The target was an orphan protein from Pseudoalteromonas, possibly a single domain of it.

Target sequence (residues given without a prefix): MSNEKQIIAEVAKFSDLNAAFKAVEANIVELGEERVSWDGDTSQEAVIKNKRLVEYYNKQRLQLLELEPSLAESSVIN

Starting antibody Fv (heavy chain H: and light chain L:, each numbered sequentially): VH: QVQLTESGPGLVAPSQSLSITCTVSGFSLTSSEIHWVRQPPGKGLEWLVVIGSGGNKHYNSALKSRLSISKDNSKSQVFLKMNSLQTDDTAMYYCARLGKPNYWGQGTTLTVSS VL: DIELTQSPATLSVTPGDSVSLSCRASQSTFSYLHWYQQKSHESPRLLIKYAFARVSGIPSRFSGSGSGTDFTLSINSVETEDFGMYFCQQDYYPPLTFGGGTKLEIK

Predicted structure:
């Protein structure tokens, strides 16, 4: 908890924690919509980059939830 | 109002070819992808193919040799063709937008029988 | 291919019960796991996208959780309209794949 709290707290300090969480979820959604649409760059380099970004944002989302589990309430998509 | 409507032959003999049309309204094929997904009676869903807004195509590799997909943006139509039909190709065939928003057609039944 | 294994195959419950449906992926899909409902003679209806995001218009009694390989769809206080089939679907790695489904039926 404390080491992860130290990393996350710098990014998601106080009233900004919810904003950081929403931004992370928005990136997960954007990357997912690009994958299913198949309109994006399909080169090997782009695929590897997309996988790394997915891993990054998914990990950040989990770390934020360890700090504040209530952030997960009411995630809604159109 | 968004609507996807599949139209196909209903009944086809083995070894023949399937042609199904997906007609779309309420959004443009130049701004969305369309997938084809099938469901055998009483069974799960199997993804077949996607055509992207720009026309890129990606196939389920298990079926790629028998599938083709195309579209006509001006008619708002997507076309699926499947060759060498066998009885285990009997299923409900859906076209769908799997992006956001998510929309499915009502499906069209294909029966492959002598 | 990423195989999705759903359990249990069938859940028999009384309206008002709360239930959890499991989906396990053969390899990580991170958050790219989605939940559908399908009633008899109907098209699939998306409930939860990206493991965690409820689709607008879906009742709040539905929720999704999990990441990586273990995912759960929860229904708090099942209503009579909820009976039917539930499928998970991944789109992290092609081909897109669906789970075999969980049938939610009245006890």
């Amino acid at each position: 908890m404390s080491n992860e709290k130290q990393i996350i707290a710098e990014v998601a300090k106080f009233s900004d924690l919810n904003a950081a969480f929403k931004a992370v979820e928005a990136n997960i959604v954007e990357l997912g919509e690009e994958r299913v649409s198949w309109d994006g760059d399909t080169s090997q380099e782009a695929v590897i980059k997309n996988k790394r970004l997915v891993e990054y944002y998914n990990k950040q989302r989990l770390q934020l939830l360890e700090l504040e589990p209530s952030l997960a309430e009411s995630s809604v998509i159109n | 109002q968004v609507q996807l409507t599949e139209s196909g032959p209903g009944l086809v003999a083995p070894s023949q070819s399937l042609s199904i049309t997906c007609t779309v309204s309420g959004f443009s094929l130049t701004s969305s992808e369309i997938h084809w997904v099938r469901q055998p009676p009483g069974k799960g869903l199997e993804w077949l193919v996607v055509i992207g807004s720009g026309g890129n195509k990606h196939y389920n590799s298990a079926l790629k040799s028998r599938l083709s997909i195309s579209k006509d943006n001006s008619k708002s139509q997507v076309f699926l063709k499947m060759n060498s039909l066998q009885t285990d190709d009997t299923a409900m065939y859906y076209c769908a937008r799997l992006g956001k928003p998510n929309y499915w057609g009502q499906g069209t039944t294909l029966t492959v029988s002598s | 291919d990423i195989e999705l294994t759903q359990s249990p195959a069938t859940l028999s419950v009384t309206p008002g019960d709360s239930v959890s449906l499991s989906c396990r992926a053969s390899q990580s899909t991170f958050s790219y796991l989605h939940w559908y409902q399908q009633k008899s003679h109907e098209s699939p209806r998306l409930l939860i996208k990206y493991a965690f995001a409820r689709v607008s218009g879906i009742p709040s009694r539905f929720s999704g959780s999990g990441s990586g390989t273990d995912f759960t769809l929860s229904i708090n206080s099942v209503e009579t309209e909820d009976f039917g089939m539930y499928f998970c679907q991944q789109d992290y790695y092609p081909p897109l794949t669906f789970g075999g489904g969980t049938k939610l039926e009245i006890k």

Every structure and outcome here was predicted by computer, and none has been tested experimentally.

## Design 1

H:E33V, L:Y32W and L:Y50K together were predicted to be neutral. In CDR-L2, L:Tyr50 had packed against the target's Val29, Gly32 and Glu33 and hydrogen-bonded to Glu33, whereas lysine only grazed Val54 and Glu55. The pose shifted. In CDR-L1, L:Trp32 kept tyrosine's contact with Val54 and added Val36, Lys51 and Glu55, while H:Val33 in CDR-H1 met Asp39. Gains may have offset losses, and the starting design remained the parent sequence.

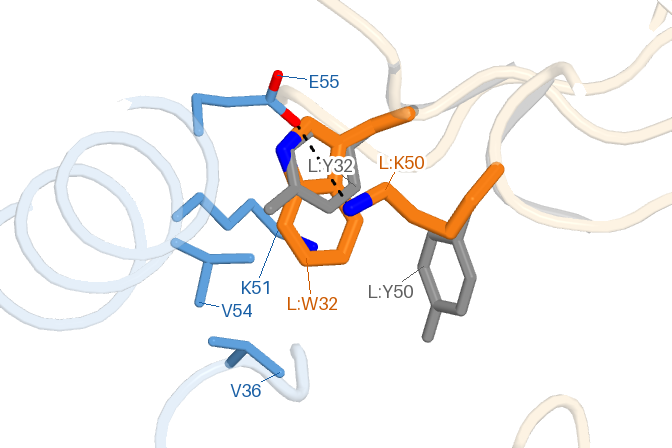
L:Y32W and L:Y50K near Val36, Lys51, Val54 and Glu55, with the old binder laid onto the new pose (old side chains gray, new ones orange, target residues blue). Only one of the repeated predictions is pictured each time, with dashes for its possible hydrogen bonds; the text goes by what most predictions agree on, which may be fewer bonds.

## Design 2

The combination of H:G99M, L:Y50Q and L:Y92R was predicted to destabilize the complex severely. No reliable pose emerged. Glutamine removed the L:Tyr50 ring, arginine put a positive charge where L:Tyr92 in CDR-L3 had lain against Arg35, and methionine added bulk to CDR-H3 near Glu33. Any of these could have been responsible.

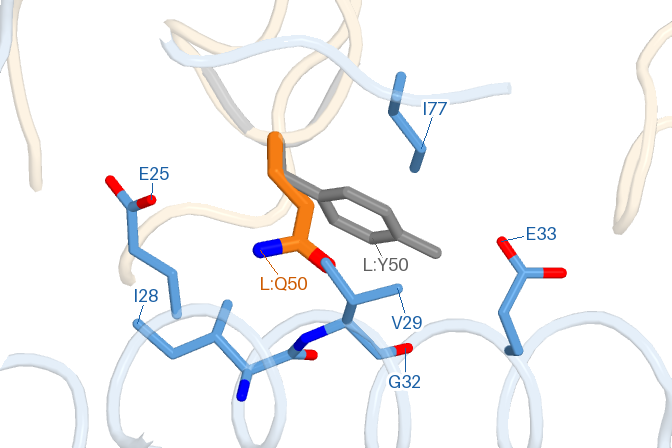
L:Y50Q laid onto the parent's pose, near Ile28, Val29, Gly32 and Glu33.

## Design 3

On its own, L:F30R in CDR-L1 was predicted to impair binding badly. Phenylalanine had rested on Glu55 and Asn58, and with arginine the complex could not be placed confidently. Despite the nearby acid, this helical surface seemed to favor nonpolar packing over a flexible, charged side chain.

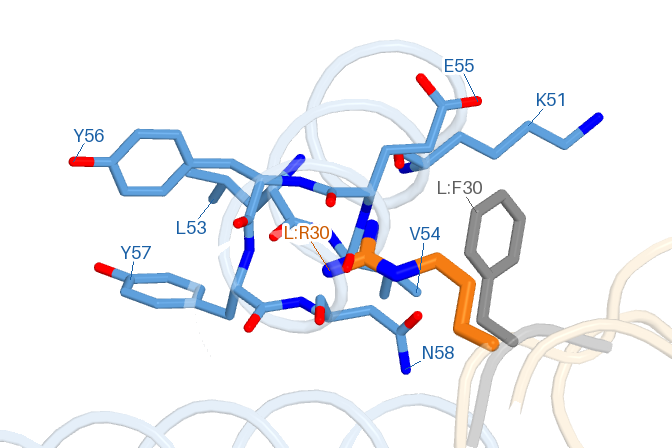
L:F30R laid onto the parent's pose, near Lys51, Val54, Glu55 and Asn58.

## Design 4

L:A51G in CDR-L2 was predicted to be beneficial. Neither residue touched the target consistently, so direct contacts did not explain the gain. Elsewhere, H:Glu33 picked up Trp38 and L:Phe30 lost Asn58. Glycine may have eased the backbone turn between L:Tyr50 and L:Phe52. This design became the parent sequence.

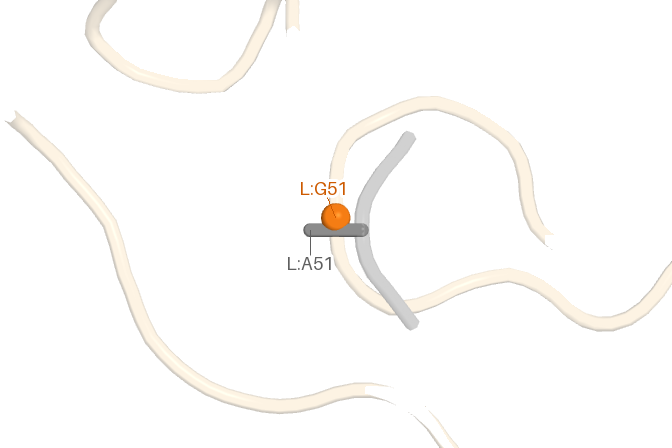
L:A51G, with no target residue close enough to be drawn.

## Design 5

With H:G54K in CDR-H2, predicted binding was essentially unchanged. Lysine kept glycine's backbone hydrogen bond to Asp39 and added packing against it, but formed no salt bridge. A backbone bond needs no particular side chain, which may explain the tolerance. The substitution was not kept.

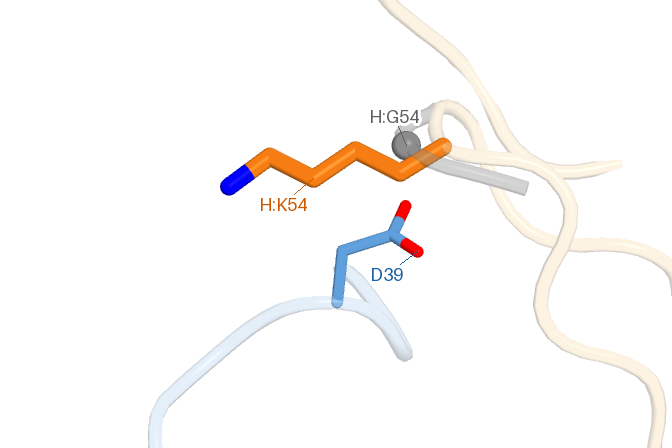
H:G54K beside the target's Asp39.

## Design 6

L:P94I in CDR-L3 was predicted to be neutral. Like proline, isoleucine packed against Trp38, and it also reached Gln44 with packing and a backbone hydrogen bond. However, L:Tyr32 lost a hydrogen bond to Asn50, and L:Tyr92 lost one to Arg35. The exchange appeared even, and the parent sequence stood.

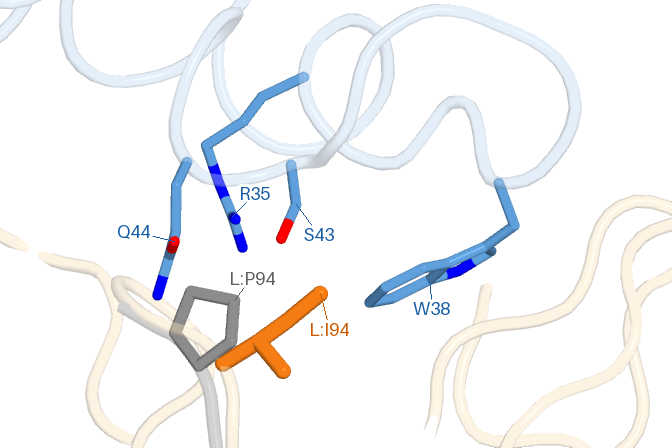
L:P94I among Arg35, Trp38, Ser43 and Gln44.

## Design 7

H:S53G in CDR-H2 was predicted to have little effect on binding. Serine had bonded to Asp39 through both backbone and side chain, and glycine retained the backbone bond. The hydroxyl seemed dispensable in this setting, perhaps because water could replace it. Serine stayed in the parent sequence.

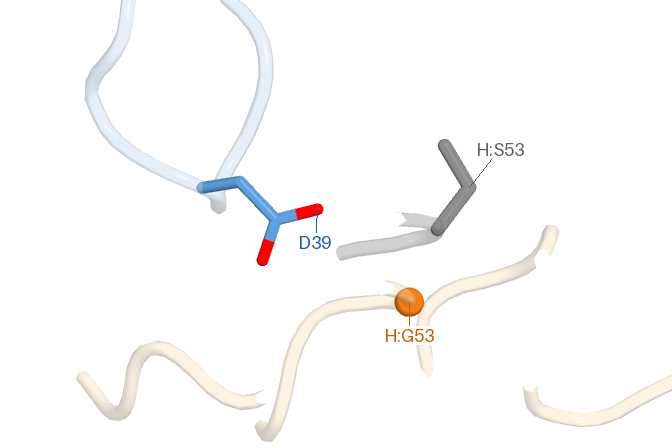
H:S53G next to the target's Asp39.

## Design 8

L:Y92W in CDR-L3 was predicted to stabilize the complex. Tyrosine had packed on Lys51 and made hydrogen bonds to it and, through its backbone, to Arg35. Tryptophan gave up those bonds but covered both Lys51 and Val54, so its broader ring probably suited the nonpolar parts of this helix. The CDR-L2 backbone also shifted its bonding to the target's terminal Asn78. The substitution was carried forward.

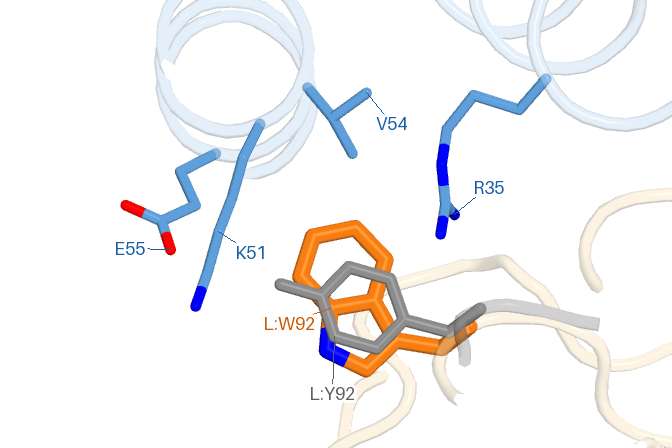
L:Y92W with Arg35, Lys51, Val54 and Glu55.

## Design 9

H:G52D in CDR-H2 was predicted to be deleterious. Glycine had brushed Trp38 and Asp39, while aspartate made no lasting contact, and the CDR-L2 backbone slipped from Asn78 back to Ser75 and Ile77. In this background, the carboxylate may have brought charge near Asp39 without compensating packing. The parent sequence was retained.

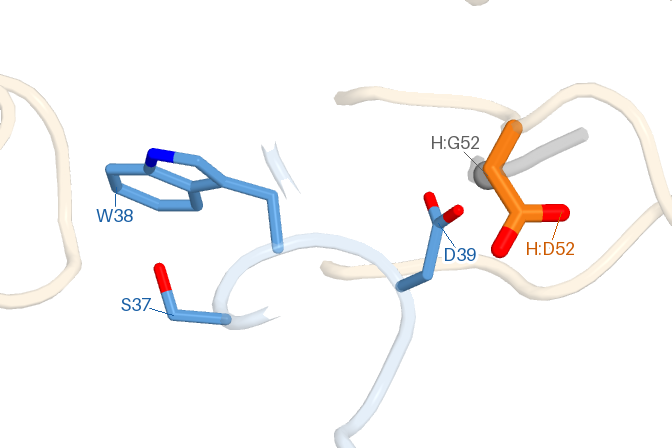
H:G52D near Ser37, Trp38 and Asp39.

## Design 10

Predicted binding was impaired by L:Y32I in CDR-L1. Tyrosine had packed on Gly32 and Val54 and hydrogen-bonded to the Gly32 backbone. Isoleucine, shorter and lacking a hydroxyl, scarcely reached Val54. The pose moved, and H:Lys100 lost its backbone bond to Glu33. Hydrophobicity alone seemed insufficient here, and tyrosine stayed.

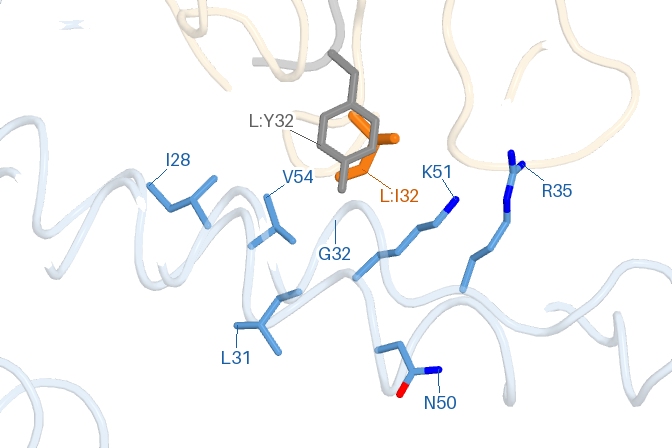
L:Y32I near Leu31, Gly32, Asn50 and Val54.

## Design 11

L:F52Y in CDR-L2 was predicted to be strongly deleterious. Phenylalanine had sat among Glu25, Ile28, Val29, Arg61, Ser75 and Val76, and adding just a hydroxyl left no credible pose. This partly nonpolar pocket probably lacked room or a bonding partner for it.

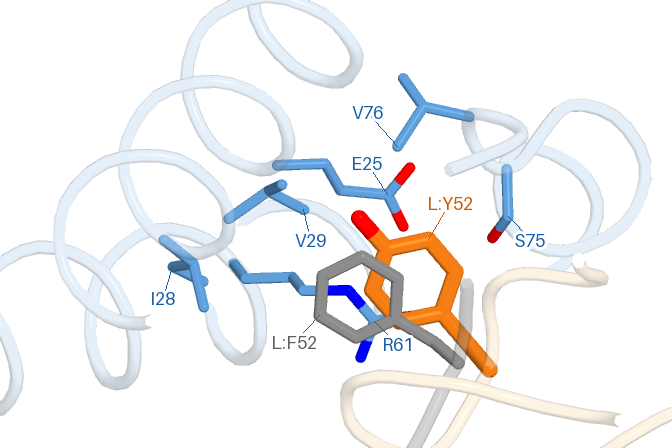
L:F52Y laid onto the parent's pose, among Glu25, Ile28, Val29, Arg61, Ser75 and Val76.

## Design 12

Together, H:G52D, L:F30I and L:P94I were predicted to improve binding. L:Ile30 preserved phenylalanine's packing on Glu55 and Asn58, L:Ile94 preserved proline's on Trp38, and H:Asp52 now lay against Trp38 too. Its neighbor H:Ser53 gained hydrogen bonds to the backbones of Trp38 and Gly40, and L:Ser67 gained one to Asn58.

In earlier parent sequences, H:G52D alone had been predicted to be deleterious and L:P94I neutral, while L:F30I was never tried alone. Context apparently mattered, and no single substitution could take the credit. All three entered the parent sequence.

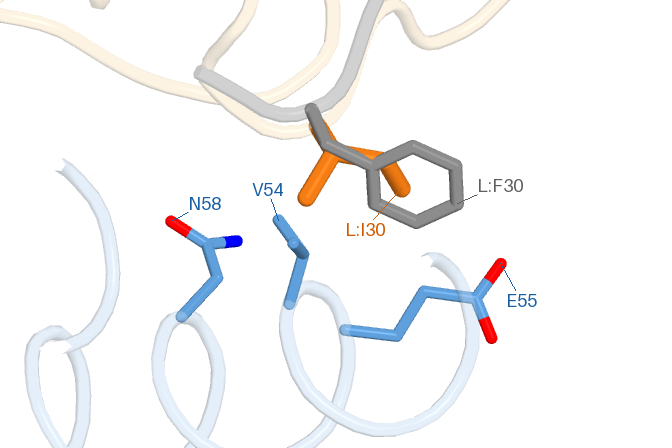
L:F30I against Val54, Glu55 and Asn58.

## Design 13

H:E33D, H:D52L and H:K57P were jointly predicted to cause a large loss of stability in the complex. H:Glu33 had formed a salt bridge with Arg35 and packed on Trp38, but the shorter aspartate held neither contact. H:Leu52 only skimmed Trp38 and Asp39, and H:Ser53 lost its recently gained bonds. H:Pro57, like the lysine before it, made no steady contact, though it may have distorted CDR-H2. The effects could not be separated, and none was kept.

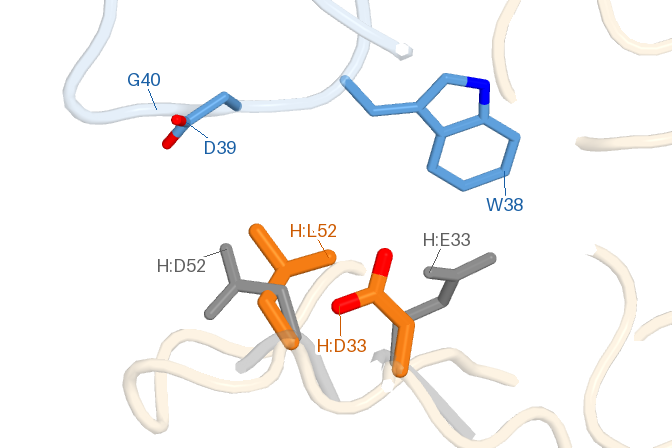
H:D52L and H:E33D near Trp38, Asp39 and Gly40, with the old binder laid onto the new pose.

## Design 14

H:G99D in CDR-H3 was predicted to impair binding sharply. Glycine had lain just within reach of Glu33 and Arg35, and aspartate stayed marginally in touch with Glu33 alone. Neighboring H:Lys100 lost its backbone bond to Glu33, and H:Ser53 lost bonds to Trp38 and Gly40. Charge repulsion or a loop shape that required glycine could explain this. Glycine was retained.

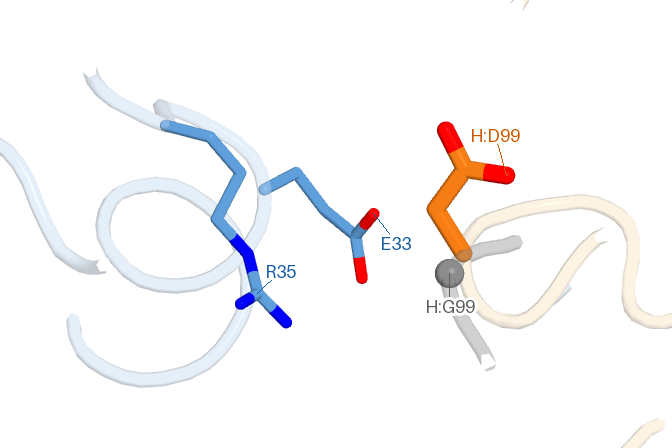
H:G99D near the target's Glu33 and Arg35.

## Design 15

The set H:S53Y, L:Y32N and L:D91I was predicted to be highly deleterious. There was no dependable pose to inspect. Tyrosine may have crowded the Trp38 to Gly40 loop where serine had bonded, asparagine lacked the reach of L:Tyr32, and isoleucine removed a CDR-L3 acid lying near Arg35. Their individual costs remained unknown.

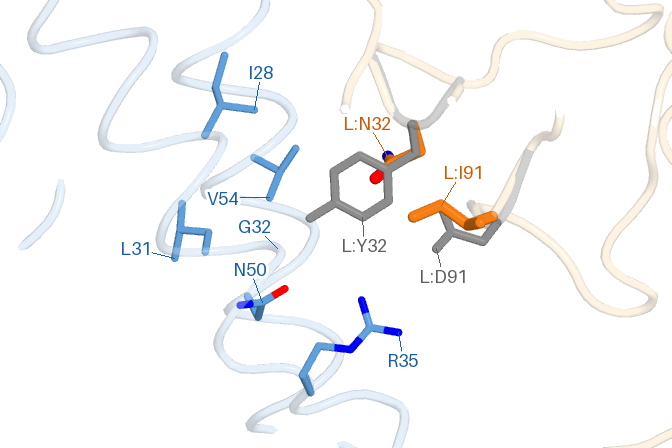
L:Y32N and L:D91I laid onto the parent's pose, near Gly32, Arg35, Asn50 and Val54.

## Design 16

L:Y50E in CDR-L2 was predicted to destabilize the complex greatly. No convincing pose remained. Glutamate removed the ring that had covered Val29, Gly32 and Glu33, and replaced a hydrogen-bond donor to Glu33 with a like charge. Repulsion probably contributed, since lysine here had been tolerated in design 1, albeit with other substitutions and a shifted pose.

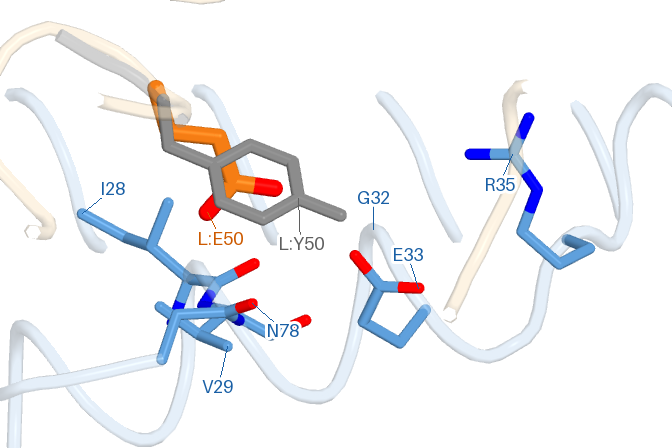
L:Y50E laid onto the parent's pose, near Val29, Gly32, Glu33 and Arg35.

## Design 17

For H:D52Y, L:Y50W and L:F52L combined, binding was predicted to be heavily impaired. The pose was too uncertain to assign contacts. Tyrosine added bulk beside Trp38, tryptophan removed the hydroxyl at Glu33, and leucine may have underfilled the L:Phe52 pocket. No one change could be singled out.

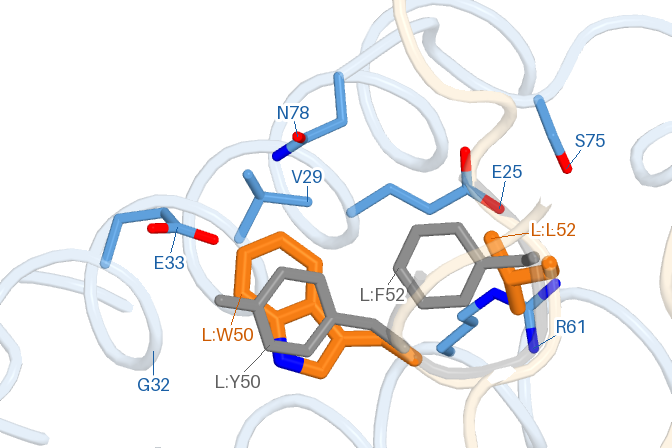
L:Y50W and L:F52L laid onto the parent's pose, near Glu25, Val29, Glu33 and Arg61.

## The final design and the target's preferences

Design 12 was the best overall, carrying H:G52D, L:F30I, L:A51G, L:Y92W and L:P94I. It was predicted to bind far better than the start, with a confidently modelled interface.

Final sequence: VH: QVQLTESGPGLVAPSQSLSITCTVSGFSLTSSEIHWVRQPPGKGLEWLVVIDSGGNKHYNSALKSRLSISKDNSKSQVFLKMNSLQTDDTAMYYCARLGKPNYWGQGTTLTVSS VL: DIELTQSPATLSVTPGDSVSLSCRASQSTISYLHWYQQKSHESPRLLIKYGFARVSGIPSRFSGSGSGTDFTLSINSVETEDFGMYFCQQDWYIPLTFGGGTKLEIK

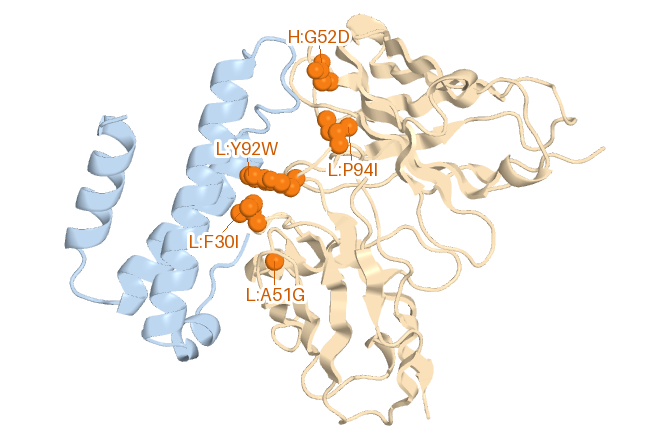
The final complex, with the target pale blue, the binder pale orange and side chains that differ from the start as orange spheres.

On the target's Glu25 to Glu33 helix, the predictions favored phenylalanine at L:52 and tyrosine at L:50, with glycine between them. Glu33 took hydrogen bonds from L:Tyr50 and the H:Lys100 backbone, plus a salt bridge from framework L:Lys49. Along the Lys51 to Asn58 face, they favored tryptophan at L:92, a long aromatic at L:32 and a nonpolar residue at L:30.

In the target's loop, Trp38 was surrounded by H:Glu33, H:His35, H:Val50, H:Asp52, H:His58, L:Ile94 and L:Leu96. The favored arrangement also had glutamate at H:33 reaching Arg35 and a small residue at H:53, with aspartate at H:52 favored only in combination.

The predictions argued against acids at L:50 or H:99 beside Glu33, a hydroxyl in the L:Phe52 pocket, arginine at L:30 and a shorter side chain at L:32. Overall, they favored closely fitted packing supported by backbone hydrogen bonds, and extra contacts alone did not ensure a gain.